The surface this binder covered on a bacterial 8-oxo-dGTP diphosphatase was mostly loop, bordered by short stretches of helix and strand. Arginines and a lysine gave it positive charge, with leucine, proline and alanine alongside. The binder was a 63-residue miniprotein that lay against it with two helices.

The target sequence: MVAAHHLSSPGHVEVAAGLVFHQGRLLITRRPAGTHLGGLWEFPGGKREPHETFEACLQRELREELGIEVEVGPLWCTVQHEYPEVRVQIHFYLCRWRAGEPRALGCAAWKWVDRRTLRRHRFPAADAQLLEQLVQTRKVWESAG

The starting binder: MNFEDFSYKELNELSDALEALDEKIDASGLSEEEKEAFEKELMAMRPEIMAADQAKEIEEALR

Here is the predicted structure of the unmutated complex.
């Protein structure tokens, strides 16, 4: 008999985030100053609403936060951020920009970065392996159209 | 250099300053060899900043 048991899991939050590529560049956004972990860079996304797929969630969140339209592709990886009162699980989806000029509607700033400049920016420490994987996977930066 | 005494805010400011310097060097008229040398020096600082940052992220999250 195997039971699914959540070890002290009342603080578990699930989020989808987009690795949005356009012309060999990746979109990053900055958390507003004065918020939790403010000033760090991250990838745009959010929580699902009831009855929403992760794909629909990402399209909605990117429109709301940045005013852009994206095509949502496959799951890239899942990362866990551990904090004293909450565990945040983030599902990173590979996305392609489709339309719109980014605007800072729900973030402090946004930026298109390339493979060389990505790691010039401060991200949460829990993203270190994600950043390494992105930098090492040259093909994901190639703009095949 | 030791960044462990920097506050969370000071680490953000330092990271912004390094990013701005990297951008100025990229846009400069320096040779590619000179740009590469500067980038190597600035990149060498980032692991020390990240190491100091992890403890500060935990402290900031507890606030």
């Amino acid at each position: 008999m195997v039971a699914a048991h959540h070890l002290s899991s009342p603080g578990h939050v699930e989020v989808a985030a987009g690795l949005v590529f356009h012309q060999g560049r990746l979109l990053i956004t900055r958390r507003p100053a004065g918020t939790h972990l403010g000033g760090l860079w991250e990838f745009p996304g959010g929580k699902r609403e009831p009855h929403e797929t992760f794909e629909a969630c990402l399209q909605r969140e990117l429109r709301e936060e940045l005013g852009i339209e994206v095509e949502v592709g496959p799951l890239w990886c899942t990362v866990q951020h551990e904090y004293p009162e909450v565990r945040v699980q983030i599902h990173f989806y590979l996305c392609r920009w489709r339309a719109g000029e980014p605007r800072a509607l729900g973030c402090a700033a946004w930026k298109w970065v390339d493979r060389r400049t990505l790691r010039r920016h401060r991200f949460p420490a829990a993203d270190a392996q994600l950043l390494e994987q992105l930098v090492q996977t040259r093909k994901v930066w190639e703009s095949a159209g | 250099m030791n960044f462990e005494d920097f506050s969370y805010k000071e680490l953000n400011e330092l990271s912004d300053a390094l990013e701005a310097l990297d951008e100025k060097i990229d846009a400069s008229g320096l040779s590619e060899e000179e740009k590469e040398a500067f980038e190597k020096e600035l990149m060498a600082m980032r692991p020390e900043i990240m190491a100091a940052d992890q403890a500060k992220e935990i402290e900031e999250a507890l606030r």

All structures and effects described here came from computation, and none was confirmed by experiment. Substitution positions always refer to the binder.

The first variant changed E to I at position 19, in the first helix. The glutamate had formed a salt bridge with target K111, and had both hydrogen-bonded to and rested against H121. Predicted binding was improved, and the variant became the current lead. Isoleucine lay against target R120 and H121, while binder E57 gained contact with L37. Covering the histidine ring and the arginine's carbon stem was probably worth more than the lost polar bonds.

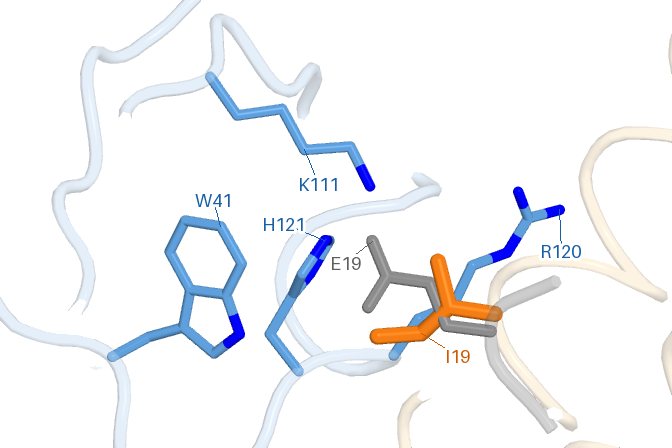
E to I at position 19 near target W41, K111, R120 and H121, with the old side chain gray, the new one orange and target residues blue. Throughout, dashed lines are the polar contacts of just the one model drawn; the text counts only contacts that most of the models share.

Next came Y to F at position 8, I to V at 19, D to S at 26 and A to Y at 61. Y8 had touched target L37 and hydrogen-bonded to the backbone of L37 and G38. I19 had covered R120 and H121, D26 had paired with R116 and R120, and A61 had met Y83. This variant scored below the current lead and had no reliable placement on the target. Losing the tyrosine hydroxyl or the aspartate's charge could each have mattered.

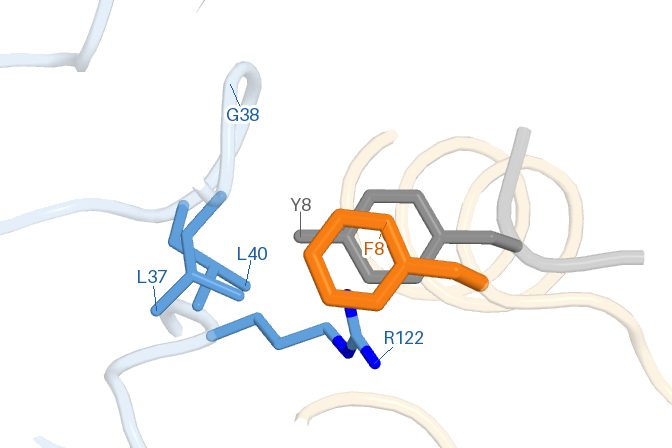
Y to F at position 8, with target L37, G38, L40 and R122.

Another variant combined Y to W at position 8, D to G at 22, M to L at 43 and Q to Y at 54. Y8 had bound the target's L37–G38 loop, D22 had a salt bridge with R120, M43 had grazed R119 and R120, and Q54 had rested on A125. The set was predicted to strengthen binding and was carried forward. Tryptophan kept a hydrogen bond to the G38 backbone and spread across L37, L40 and R122, and L43 settled against R119. G22 and Y54 made only faint contact. Broader nonpolar coverage may have outweighed the lost salt bridge, though no single substitution could be credited.

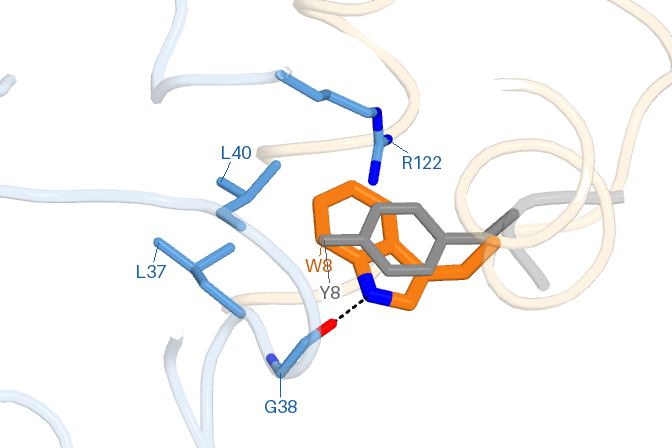
Y to W at position 8, with target L37, G38, L40 and R122.

In the second helix, E to Y at position 39 was paired with E to L at 60. E39 had formed salt bridges with target R116 and R120, and E60 had leaned on L37. Predicted binding was sharply reduced, with no dependable model of the complex. Removing two negative charges plausibly suited this basic surface poorly.

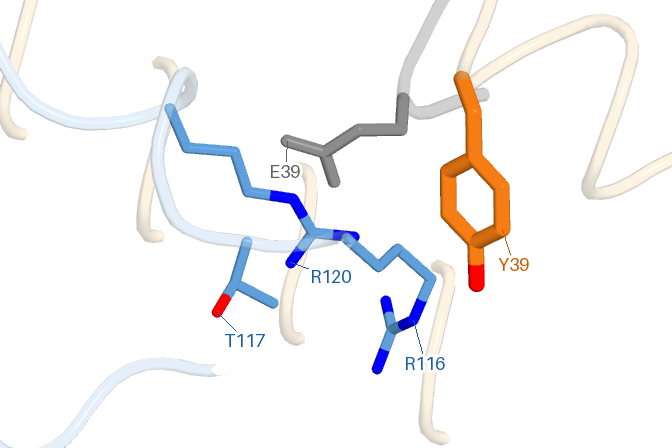
E to Y at position 39, with target R116, T117 and R120.

The following variant made D to A at position 16, D to E at 26, E to K at 36 and Y to F at 54. D16 had paired with target R30, and D26 with R116 and R120, while E36 and Y54 had only brushed R116 and A125, respectively. It was a much poorer predicted binder, and its position on the target was uncertain. Alanine could not pair with R30, and a lysine near R116 may have added repulsion.

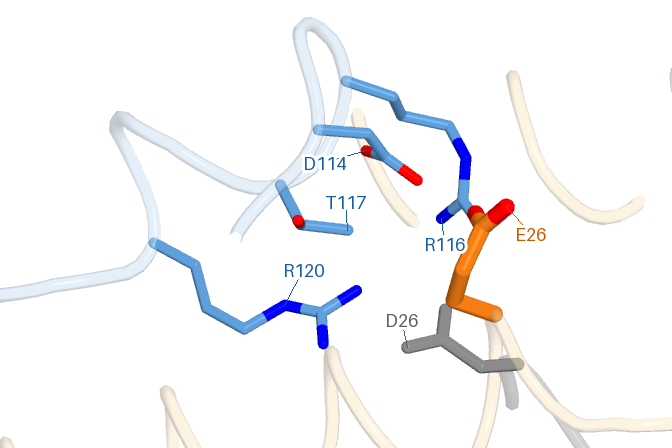
D to E at position 26, with the variant overlaid on the earlier pose beside target D114, R116, T117 and R120.

E to F at position 57 was tested alone. The glutamate had touched target L37, Y83 and P124 and hydrogen-bonded to Y83 and the A125 backbone. The substitution was expected to hurt binding greatly. Phenylalanine held no lasting contact with the target, although binder E39 gained contact with R120. Despite its nonpolar neighbors, this site seemed to need a hydrogen-bond acceptor, which the ring could not supply.

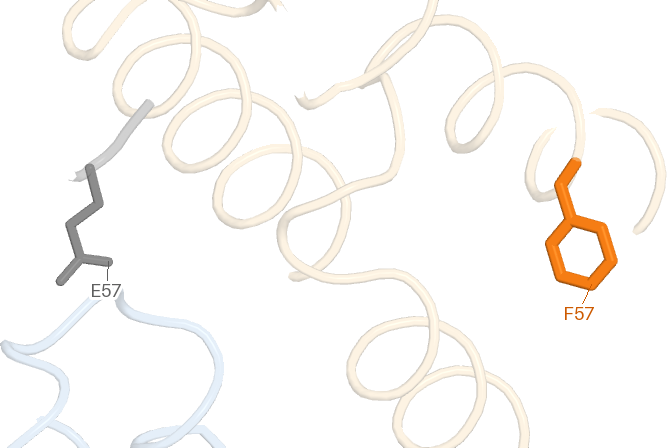
E to F at position 57, with the old binder overlaid on the new pose and no target residue close enough to draw.

Then came W to Y at position 8, N to D at 12, D to E at 26 and M to A at 50. W8 had spanned target L37, L40 and R122 and bonded to G38. N12 had touched G39 and hydrogen-bonded to R122 and the G38 backbone, D26 had held its arginines, and M50 had skimmed A125. The variant scored far below the current lead, without a trustworthy bound arrangement. Aspartate lacks asparagine's hydrogen-bond donor, which is one possible cause. Glutamate at 26 had now appeared in two heavy losses, but never alone.

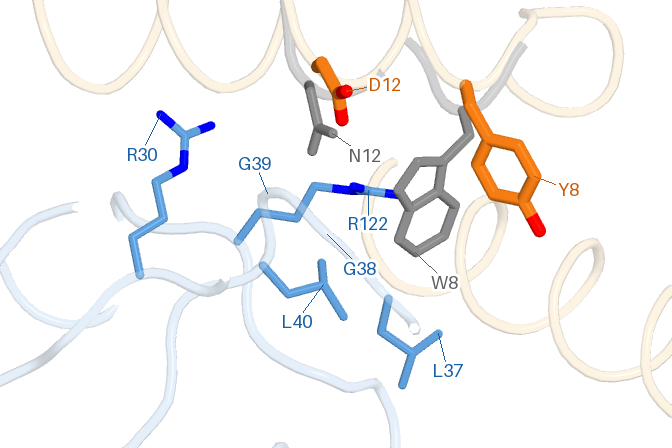
N to D at position 12 and W to Y at 8, overlaid on the earlier pose with target R30, L37, G38, G39, L40 and R122.

A single substitution, E to R at position 23, replaced the binder's remaining salt-bridge partner for target K111. It was predicted to weaken binding severely, and no convincing complex emerged. An attraction had probably become a repulsion.

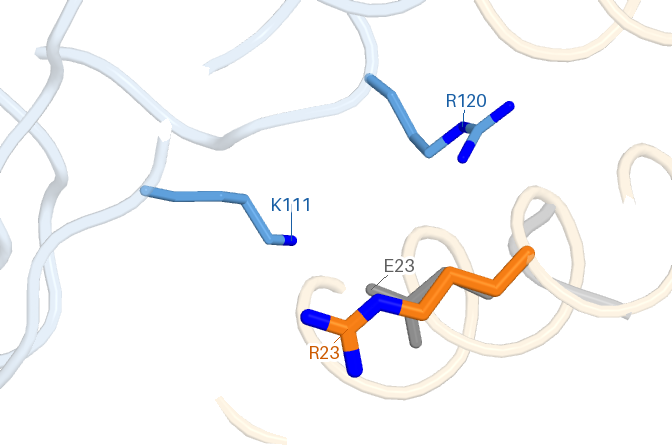
E to R at position 23, overlaid on the earlier pose with target K111 and R120.

M to K at position 50 came with I to A at 58. M50 had been at the fringe of target A125, and I58 had rested on P84. This was a better predicted binder and took over as the current lead. Neither new residue kept a steady contact. Elsewhere, binder R46 hydrogen-bonded to the R119 backbone, P47 met R122 and I49 met L40, while W8 lost contact with R122. The benefit may have come indirectly, from a shift in how the second helix sat.

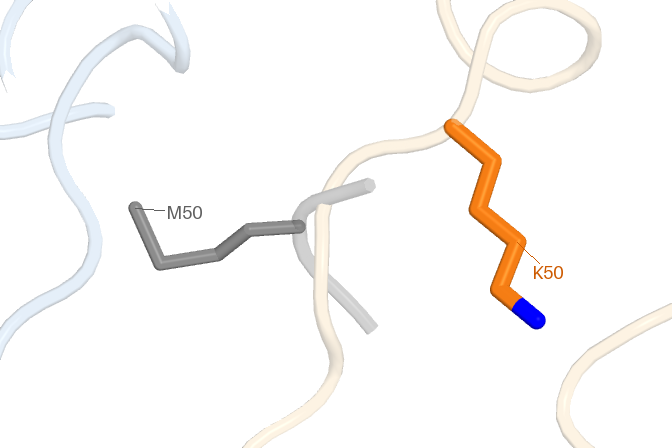
M to K at position 50, with the old binder overlaid on the new pose and no target residue near enough to show.

The next set was L to S at position 11, N to Y at 12, E to W at 23 and Y to P at 54. L11 had lightly touched target R122, N12 had engaged G38 and G39, E23 had paired with K111, and Y54 now lay on L37. Predicted binding fell steeply, and the binder could not be placed with confidence. Possible causes included the lost salt bridge, a bulky ring against the glycine loop and a proline within a helix.

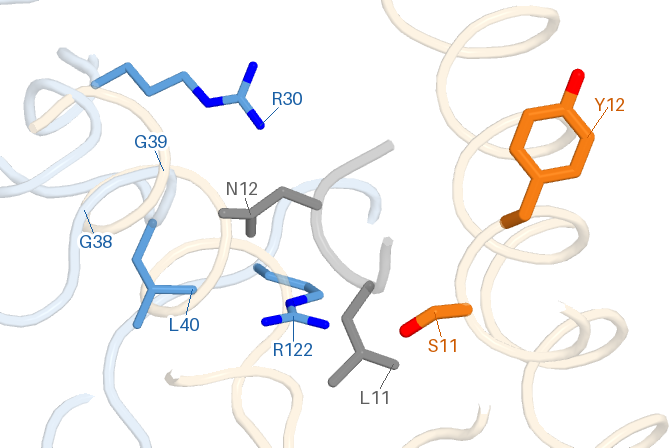
N to Y at position 12 and L to S at 11, overlaid on the earlier pose with target R30, G38, G39, L40 and R122.

A further variant brought D to K at position 5, S to G at 15, R to L at 46 and I to V at 49. D5, in a loop, had no steady partner. S15 and R46 had both touched target R122, R46 had also bonded to the R119 backbone, and I49 had touched L40. Predicted binding was greatly improved, making this the current lead. L46 and the unchanged L42 now lay against R120. Binder L11 made a backbone hydrogen bond to R122, and D53 formed a salt bridge with it, although W8 lost its bond to G38. K5 stayed clear of the target, and G15 and V49 only grazed R122. Taking an arginine away from the target's arginines may have eased repulsion, and the smaller neighbors may have given R122 room, but these effects were not separated.

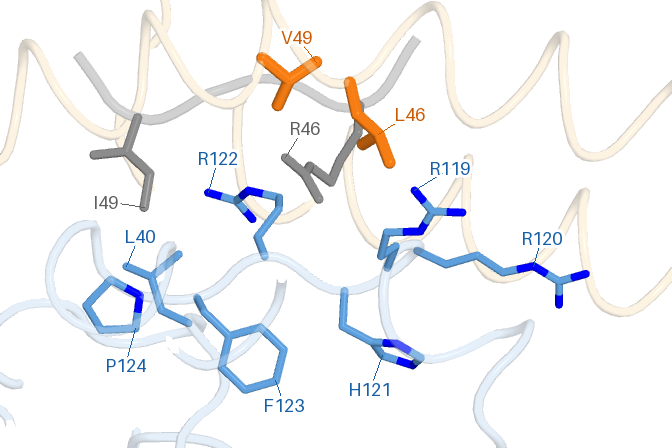
R to L at position 46 and I to V at 49, with target L40 and R119 through P124.

L to I at position 42 altered one of the leucines lying on target R120. It was expected to hurt binding. Isoleucine scarcely reached R120, and binder D53, Y54 and E57 lost contacts with R122, A125 and P124, respectively, despite some gains elsewhere. Branching nearer the backbone probably fit this spot less well.

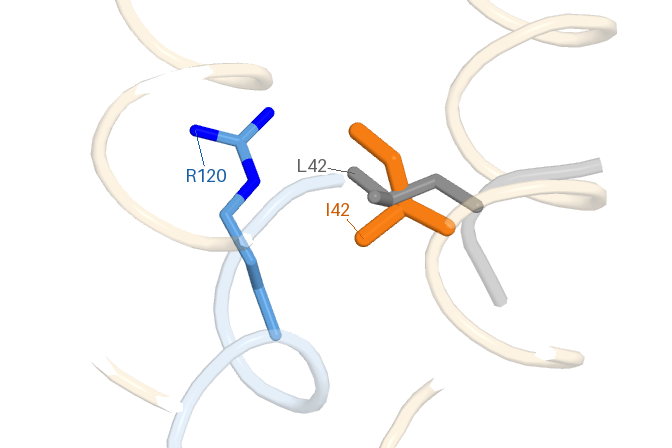
L to I at position 42, with target R120.

Four first-helix substitutions followed: L to V at position 11, D to E at 16, I to T at 19 and E to R at 23. The old residues had engaged, in order, target R122, R30, the R120–H121 pair and K111. The variant scored far below the current lead and had no well-defined binding position. Arginine at 23 had already been very costly alone, so little could be inferred about the others.

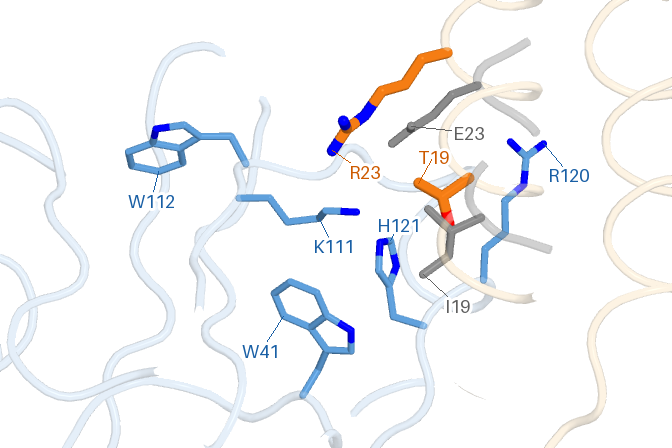
I to T at position 19 and E to R at 23, with target W41, K111, W112, R120 and H121.

The second helix then received L to Q at position 42, L to N at 46, Y to F at 54 and E to D at 57. Both leucines had covered target R120, Y54 had touched A125, and E57 had lain along L37, P124 and A125, bonding to the A125 backbone. These were predicted to weaken binding drastically, leaving the complex unresolved. Polar amides may have covered R120 poorly, and aspartate may have been too short to reach that backbone.

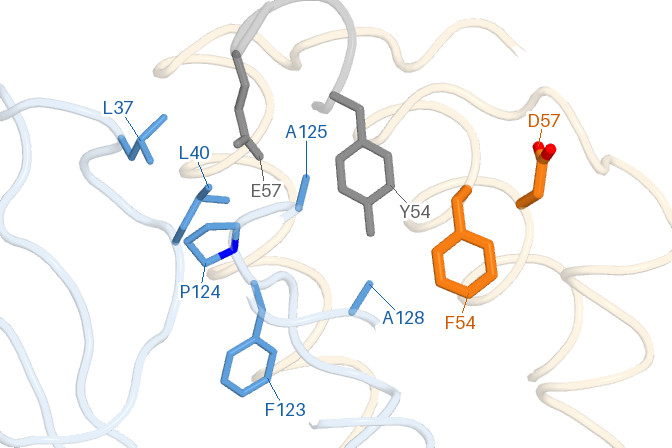
E to D at position 57 and Y to F at 54, overlaid on the earlier pose with target L37, L40, F123, P124, A125 and A128.

K to R at position 24 changed a first-helix residue with no steady target contact. The result was a poorer predicted binder. Arginine found no partner either, yet binder D53, Y54 and E57 lost the same contacts as with isoleucine at 42, while W8, E39 and L46 gained others. The contacts did not explain how this substitution caused the shift.

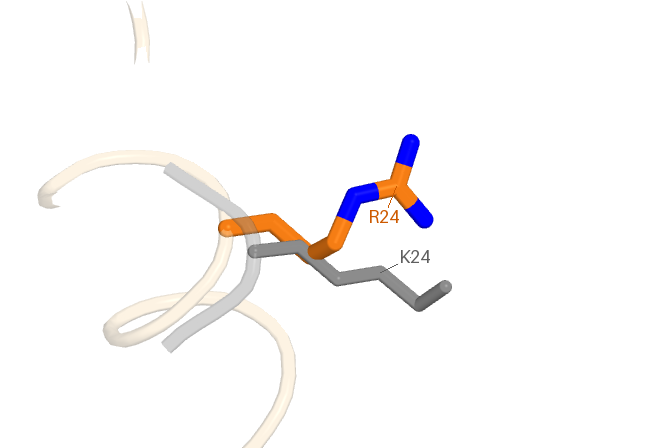
K to R at position 24, with no target residue close enough to draw.

E to W at position 23, tried alone, replaced the glutamate paired with target K111. Predicted binding was greatly reduced, with no credible placement. Since neutral tryptophan and positive arginine both fared badly, the lost negative charge was the likeliest shared cause, though both were also bulkier.

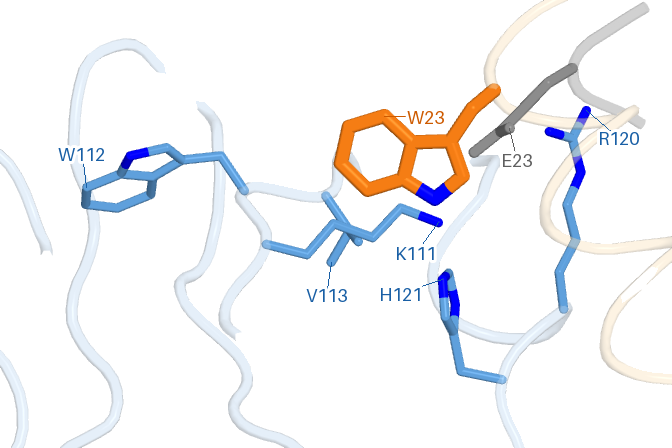
E to W at position 23, overlaid on the earlier pose with target K111, W112, V113, R120 and H121.

The best design was therefore the variant that introduced leucine at 46, retaining the three earlier improvements. It scored far above the starting binder, with a confidently modelled interface.

Its sequence: MNFEKFSWKELNELGDALIALGEKIDASGLSEEEKEAFEKELLAMLPEVKAADYAKEAEEALR

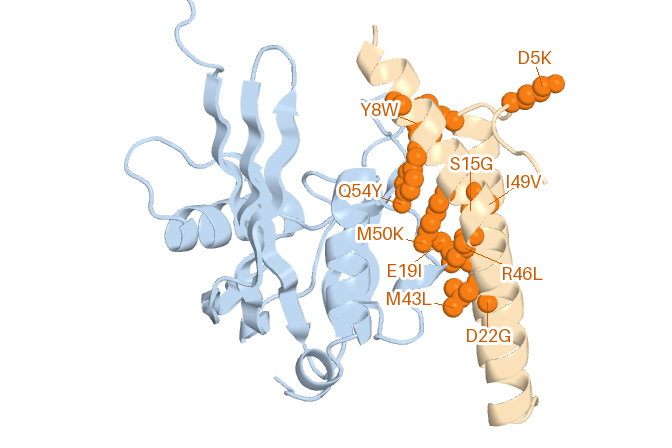
The whole final complex, with the target pale blue, the binder pale orange and side chains that differ from the start as orange spheres.

For this target, the predictions favor a binder that meets the positive charges with acids and covers the arginine stems with nonpolar side chains. Binder E23, facing K111, had the clearest support among the salt bridges. D16 facing R30, D26 and E39 facing R116 and R120, and D53 facing R122 completed the pattern, although none was tested alone. Around target R120, the models favor isoleucine at 19 and leucine at 42, joined by leucines at 43 and 46. The target's loops call for specific partners: W8 over L37 and L40, N12 bonding to the G38 backbone, and especially E57 reaching the A125 backbone. The predictions argue against positive charge opposite K111, aromatic rings in place of the glutamates at 23 and 57, and assuming that a conservative substitution, such as isoleucine at 42 or arginine at 24, is harmless.